Engineer: The target is Type-4 uracil-DNA glycosylase: MMKQIQMQKLMKEIQECKKCFLWKTRNIPLIGDGNIDANIMFIGEAPGYYEDLKGKAFVGNAGKIFDQLLEIAKLKRSQIYITNILKCHPPKNKDPTSDSIKHCIKYLFVQLKIVKPKIIVTLGKYATKELFLRVKIPFTKISDIHGSVFKIKSSYGMVKLIAMYHPSSACHNPFLLSILKEDMKKCF

The starting minibinder is: MSRRLTESEVLREARRQGLVLEEYDNERVYRLVVLAIQVVAREAGVSPDEVRLTVDLKDDGVEITYRV

Predicted complex (target, then binder):
Amino acid sequence: MMKQIQMQKLMKEIQECKKCFLWKTRNIPLIGDGNIDANIMFIGEAPGYYEDLKGKAFVGNAGKIFDQLLEIAKLKRSQIYITNILKCHPPKNKDPTSDSIKHCIKYLFVQLKIVKPKIIVTLGKYATKELFLRVKIPFTKISDIHGSVFKIKSSYGMVKLIAMYHPSSACHNPFLLSILKEDMKKCF
Amino acid sequence: MSRRLTESEVLREARRQGLVLEEYDNERVYRLVVLAIQVVAREAGVSPDEVRLTVDLKDDGVEITYRV
Repeated sequence: MMKQIQMQKLMKEIQECKKCFLWKTRNIPLIGDGNIDANIMFIGEAPGYYEDLKGKAFVGNAGKIFDQLLEIAKLKRSQIYITNILKCHPPKNKDPTSDSIKHCIKYLFVQLKIVKPKIIVTLGKYATKELFLRVKIPFTKISDIHGSVFKIKSSYGMVKLIAMYHPSSACHNPFLLSILKEDMKKCF
Repeated sequence: MSRRLTESEVLREARRQGLVLEEYDNERVYRLVVLAIQVVAREAGVSPDEVRLTVDLKDDGVEITYRV
């Protein structure tokens, strides 16, 4: 009850947000999807073209790969919460700018305080950099640490932080897809 | 099975294998983890991509465990 009210309040704030240039080109901002009571939270980079068009998280090609990864872990979308560090689609799926991240990242930290996940999985270098910065662990590249579990203390208990490649990187790369599948299998 | 590594063990093994560590690095946890992955991969004869560590960030240090 309290989490749902807090999340609806945040959604309203995000829907009205004009703090970075992405509001000028987005169709609809996306706060996230899934279960606000979940123990597992996945954090990606930004909404893609189809996500922005349909108003729903992880429904494009990367989302189809993500569903395969959930199946390997024996997880359903109803058992997880998923969001991105940016809530608005960058035009042409361009990489997040530092300005966009600076203004948008605060919404993610509010979501973390609401959901209080025991397991956080960052997908791709942008989400990983922001979460590792928050816990004061420097980050260089996903290939260094993918699938390793960092146990950190939080205000609500021990949290496992896990970095993985973004599913979009595996769309045409069988090697990365196999790594993602193995990481999901071993972590869950 | 899980095995525990200490920072000293990782550093000692890295030096035995000829790996160089910069002494002035302020952010040693990440570098220690990367080094531990390389050490475990080399000792096990596997790719670093097959190594997955559990890193426990404690108040006074770091504890690393892994499964083979």

Analyst: All structures and outcomes here are computed predictions, not experimental measurements.

Engineer: The first candidate swaps binder loop residues D49→L and R52→N. Is binding up, down or flat?

Analyst: Far down, as predicted, with no reliable docking. D49 hydrogen-bonds to target H146, and R52 forms a salt bridge with target D183. Leucine cannot supply that hydrogen bond and asparagine lacks the charge, so either loss may matter.

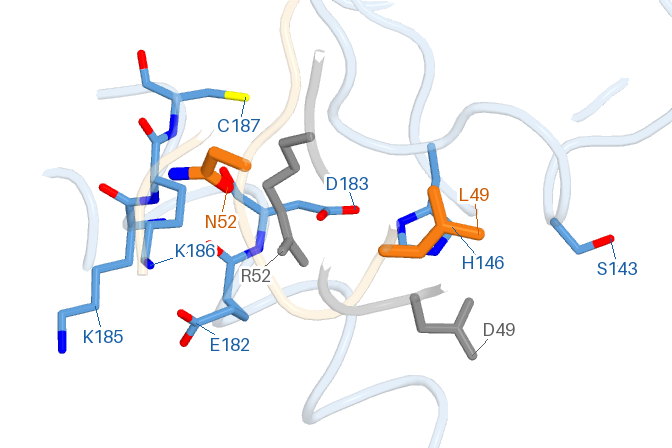
Binder swaps D49→L and R52→N, overlaid on the parent pose near target H146 and D183, with old side chains gray, new ones orange and target residues blue. These views use one predicted model apiece and draw its polar contacts as dashes; the text follows the consensus of the predictions, so the two can differ.

Engineer: Would I37→R in helix 2, with T54→V and L57→V in strand 2, strengthen the grip?

Analyst: Yes, the predicted grip strengthens, and this becomes the parent sequence. I37 only grazes the target, whereas arginine reaches far enough to hydrogen-bond with H146 and the backbone of D144 and H146. V54 keeps the contact with target K151, while V57 retains target I152 but loses I137. The new bonds could explain the gain, though no swap is isolated.

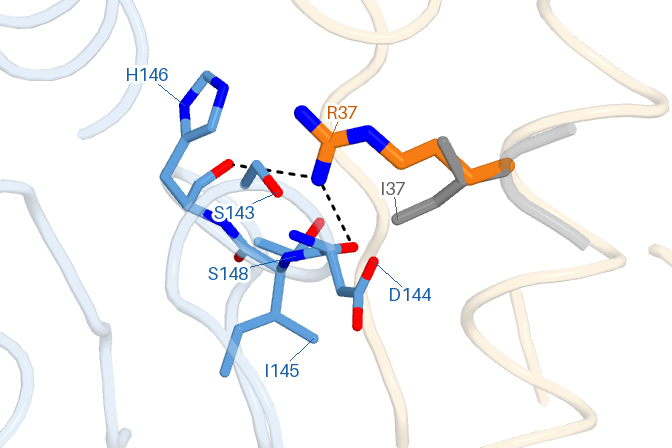
Binder I37→R beside target D144 and H146.

Engineer: If built, would N26→R and D49→P in the loops, plus V34→A in helix 2, beat the parent sequence?

Analyst: Probably not; it is predicted to fall far short, without a convincing bound arrangement. N26 has little contact to lose. Alanine shrinks the side chain resting against target D144, and proline removes the hydrogen bond to H146 while constraining the loop. The blame cannot be divided.

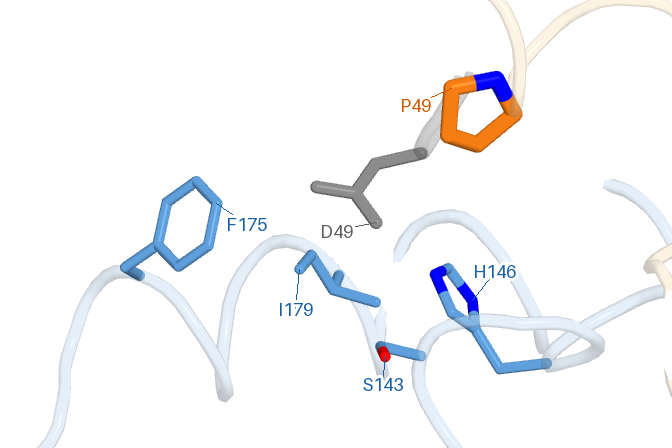
Binder D49→P, overlaid on the parent pose near target H146 and I179.

Engineer: At those same positions, do N26→H, V34→F and D49→Y leave binding unchanged?

Analyst: No, computed binding drops sharply, and the binder's placement becomes uncertain. Phenylalanine may crowd target D144 where valine fits, but the other new rings could also contribute.

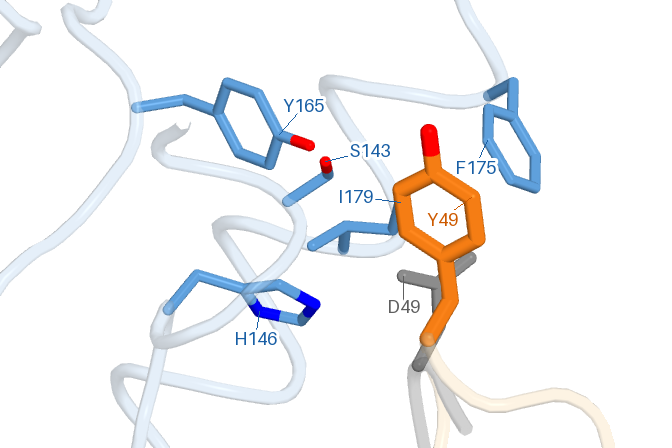
Binder D49→Y near target H146, Y165 and F175.

Engineer: What would you expect from Y30→W in helix 2, with L53→T and V57→I in strand 2?

Analyst: Much weaker predicted binding, with no dependable complex. Y30 lies against the target's P138–T140 loop and hydrogen-bonds to D144 and the T140 and K141 backbone. Tryptophan is bulkier and lacks the hydroxyl, making it a plausible culprit. However, positions 53 and 57 both pair with the target's backbone, and their swaps could disturb that.

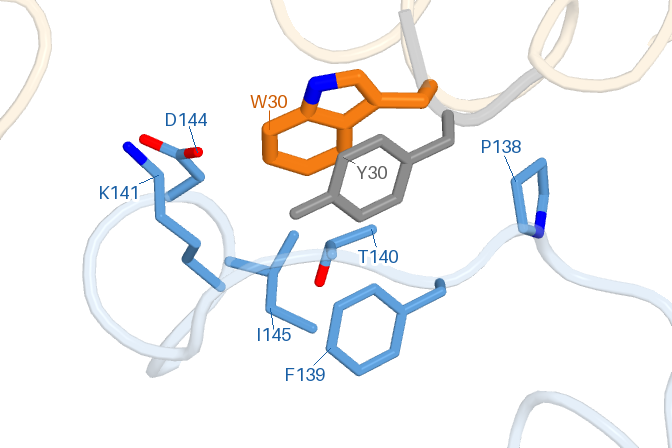
Binder Y30→W among target F139, T140, K141 and D144.

Engineer: Say whether the loop swaps E27→N and D49→Y, with L53→M, raise binding.

Analyst: They don't; predicted binding falls. N27 adds a hydrogen bond to the target's K136 backbone, and M53 preserves the strand pairing. Y49 spreads across target H146, Y165, F175 and I179, but loses aspartate's hydrogen bond, while binder R52 nestles less closely against D183. Touching more surface need not help.

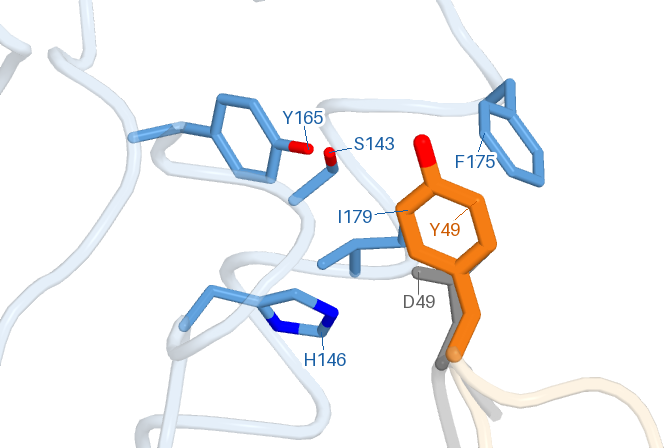
Binder D49→Y beside target H146, Y165, F175 and I179.

Engineer: Take E63→T in strand 3. Up, down or flat?

Analyst: Flat in the prediction, so the parent sequence stays. Threonine generally suits strands, but neither residue consistently reaches the target.

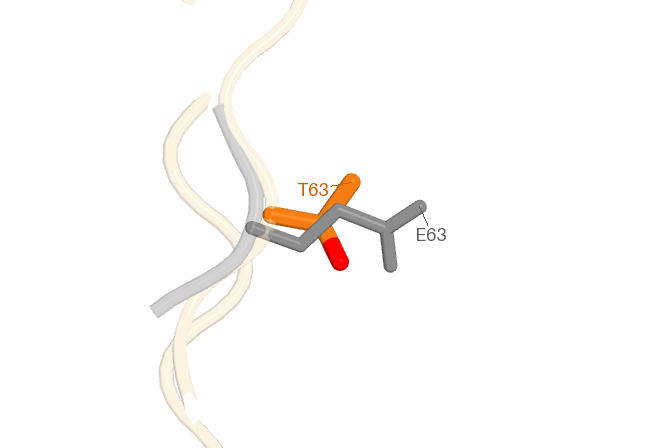
Binder E63→T, with no target residue close enough to draw.

Engineer: Would E27→P with L53→Y tighten the hold on the target?

Analyst: No, the modelled hold is far weaker, and no trustworthy docking emerges. E27 leans on target P138, and L53 bonds through its backbone to S148 and V149. Proline might distort the binder's loop, or tyrosine's bulk might displace its strand.

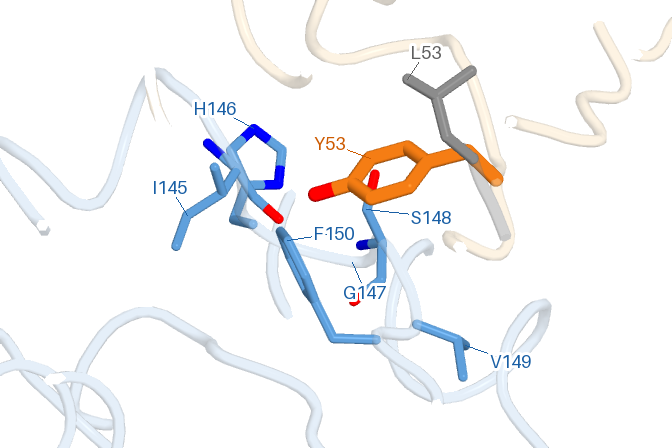
Binder L53→Y, overlaid on the parent pose near target S148 and V149.

Engineer: Would a candidate with just V33→H, in helix 2, outperform the parent sequence?

Analyst: Probably not; its predicted binding is much poorer, with no settled position. V33 sits against target F150. This swap stands alone, suggesting that a larger, polar ring is ill suited to that hydrophobic contact.

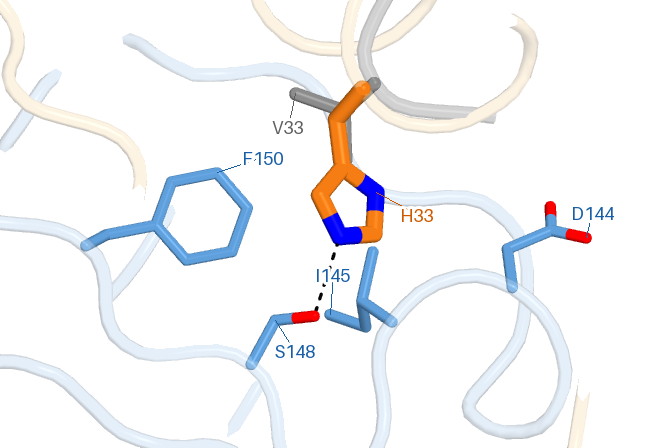
Binder V33→H near target I145 and F150.

Engineer: Does V55→W, in strand 2, leave binding as it is?

Analyst: No, predicted binding plunges and the docking becomes unreliable. V55 pairs with the backbone of target V149 and K151 and also touches F150. Tryptophan is hydrophobic too, so its size is the likelier problem: it may push the paired strands apart.

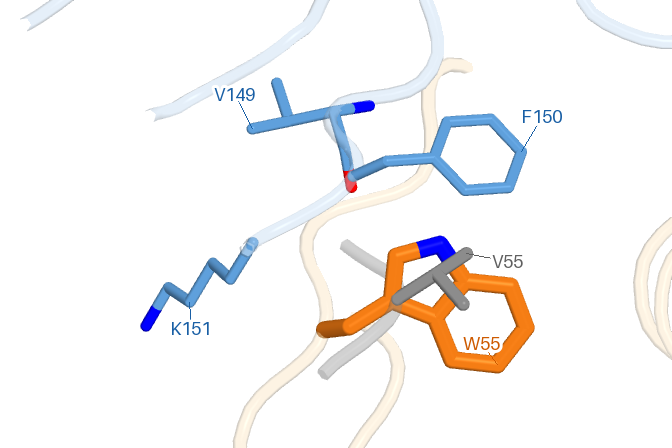
Binder V55→W, overlaid on the parent pose beside target V149, F150 and K151.

Engineer: What should R37→E, with D56→I in strand 2, do to binding?

Analyst: Weaken it greatly, according to the prediction, which finds no credible complex. Glutamate cannot donate arginine's hydrogen bonds and brings negative charge toward target D144. Isoleucine removes a negative charge beside target K151. Both look electrostatically unfavorable, but their effects are not separated.

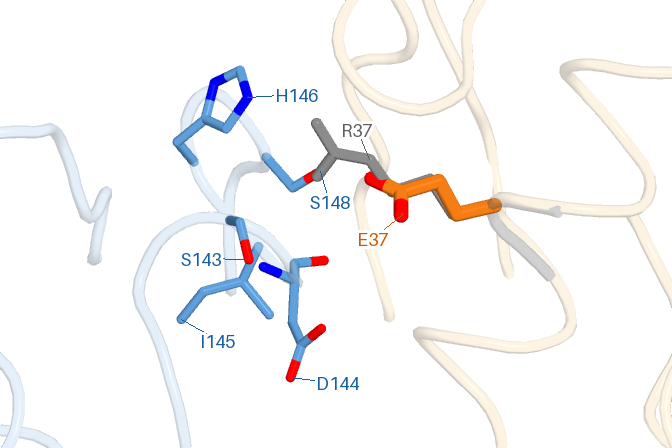
Binder R37→E, overlaid on the parent pose near target D144 and H146.

Engineer: Say whether the loop swap N26→E alone raises binding.

Analyst: It does in the prediction, and it is carried forward. Either residue merely brushes target K136 and P138. Nearby, binder V29 gains contact with I137 while Y30 loses P138. Attraction to K136 or a small repositioning might help, but no salt bridge appears.

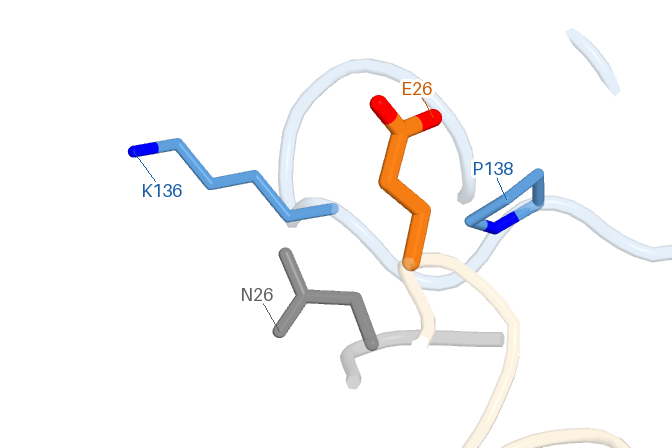
Binder N26→E near target K136 and P138.

Engineer: Now M1→L at the N-terminus and A44→R in helix 2: up, down or flat?

Analyst: Up, as computed, and both join the parent sequence. Neither position has a lasting target contact before or after, so the contacts leave this gain unexplained.

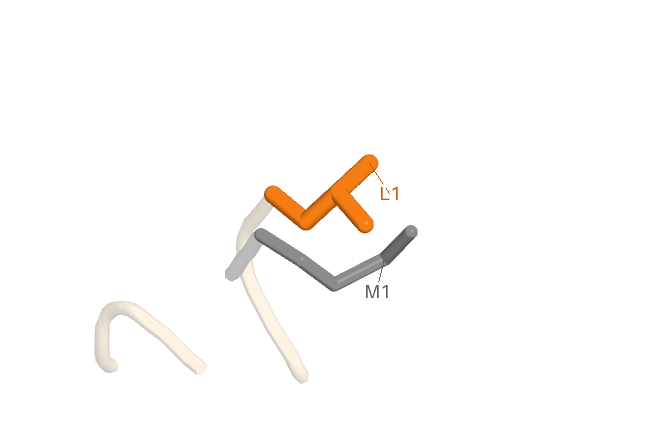
Binder M1→L, with no target residue near enough to show.

Engineer: Would V10→I in helix 1, with E27→M, strengthen the grip?

Analyst: Yes, predicted binding improves, and both are kept. Position 10 stays away from the target, while M27 extends the P138 contact to F139, plausibly a better match for those nonpolar rings. Binder R37 gains a salt bridge with D144, although Y30 loses its bond to the T140 backbone and D49 lets go of H146. Neither swap can take sole credit.

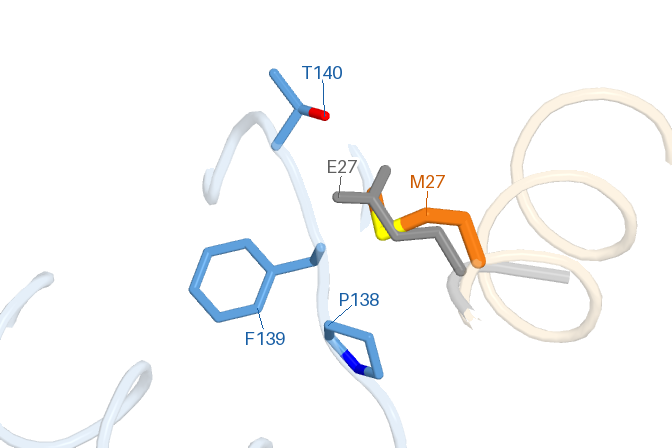
Binder E27→M beside target P138 and F139.

Engineer: If built, would the reversions E26→N, R37→I and V54→T beat the parent sequence?

Analyst: Probably not; they are predicted to be about even, so the parent sequence stays. I37 gives up arginine's salt bridge and hydrogen bonds, while positions 26 and 54 change little in their contacts. Binder D49 regains target H146 and I179, perhaps compensating. R37 therefore looks dispensable in this setting.

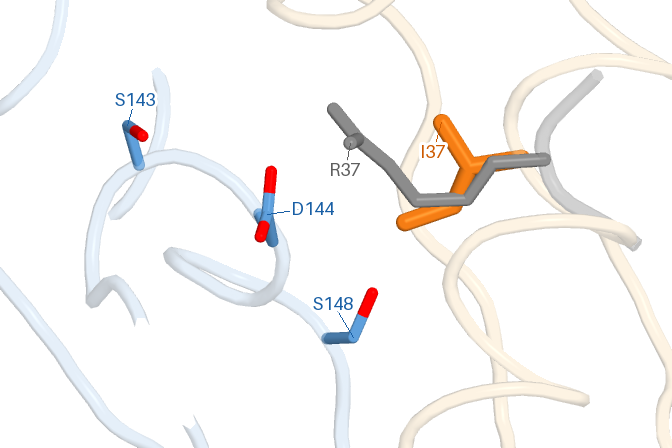
Binder R37→I near target D144 and S148.

Engineer: Which design is best overall, and what does this target want?

Analyst: The best carries M1→L, V10→I, N26→E, E27→M, I37→R, A44→R, T54→V and L57→V. It docks confidently and is predicted to bind far better than the start: LSRRLTESEILREARRQGLVLEEYDEMRVYRLVVLARQVVARERGVSPDEVRLVVDVKDDGVEITYRV

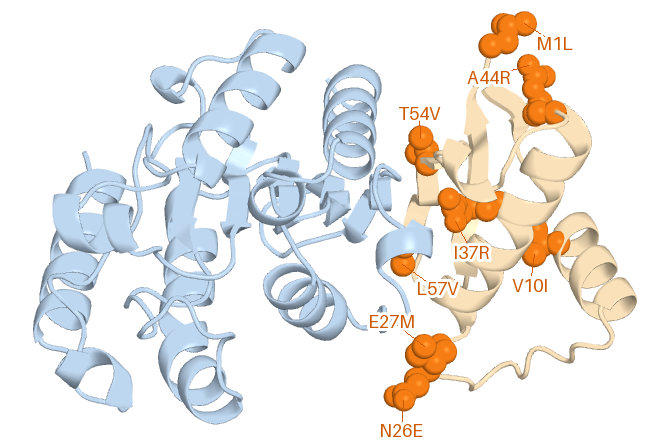
The final complex, with the target pale blue, the binder pale orange and side chains that differ from the start as orange spheres.

Analyst: The predictions favor a binder strand whose backbone, at positions 53, 55 and 57, pairs with target V149 and K151. The clearest side-chain preference is for compact hydrophobic residues against target F150: valine at 33 and 55, where histidine and tryptophan respectively are each enough to undo the modelled complex.

With less certainty, because the swaps come in groups, they favor tyrosine at 30 to hydrogen-bond with target D144, valine at 34 beside it, and methionine at 27 against P138 and F139. Charges are best kept complementary, with binder R52 at target D183, D56 near K151, and R37 at D144, though that last pairing appears optional. Glutamate at 26 is favored despite scant contact.

They argue against added bulk along the paired strand, negative charge at 37, and proline at 27 or 49. Every candidate replacing D49 fares worse, but always with other swaps, and its contacts fade in the best design, so keeping it is only a precaution.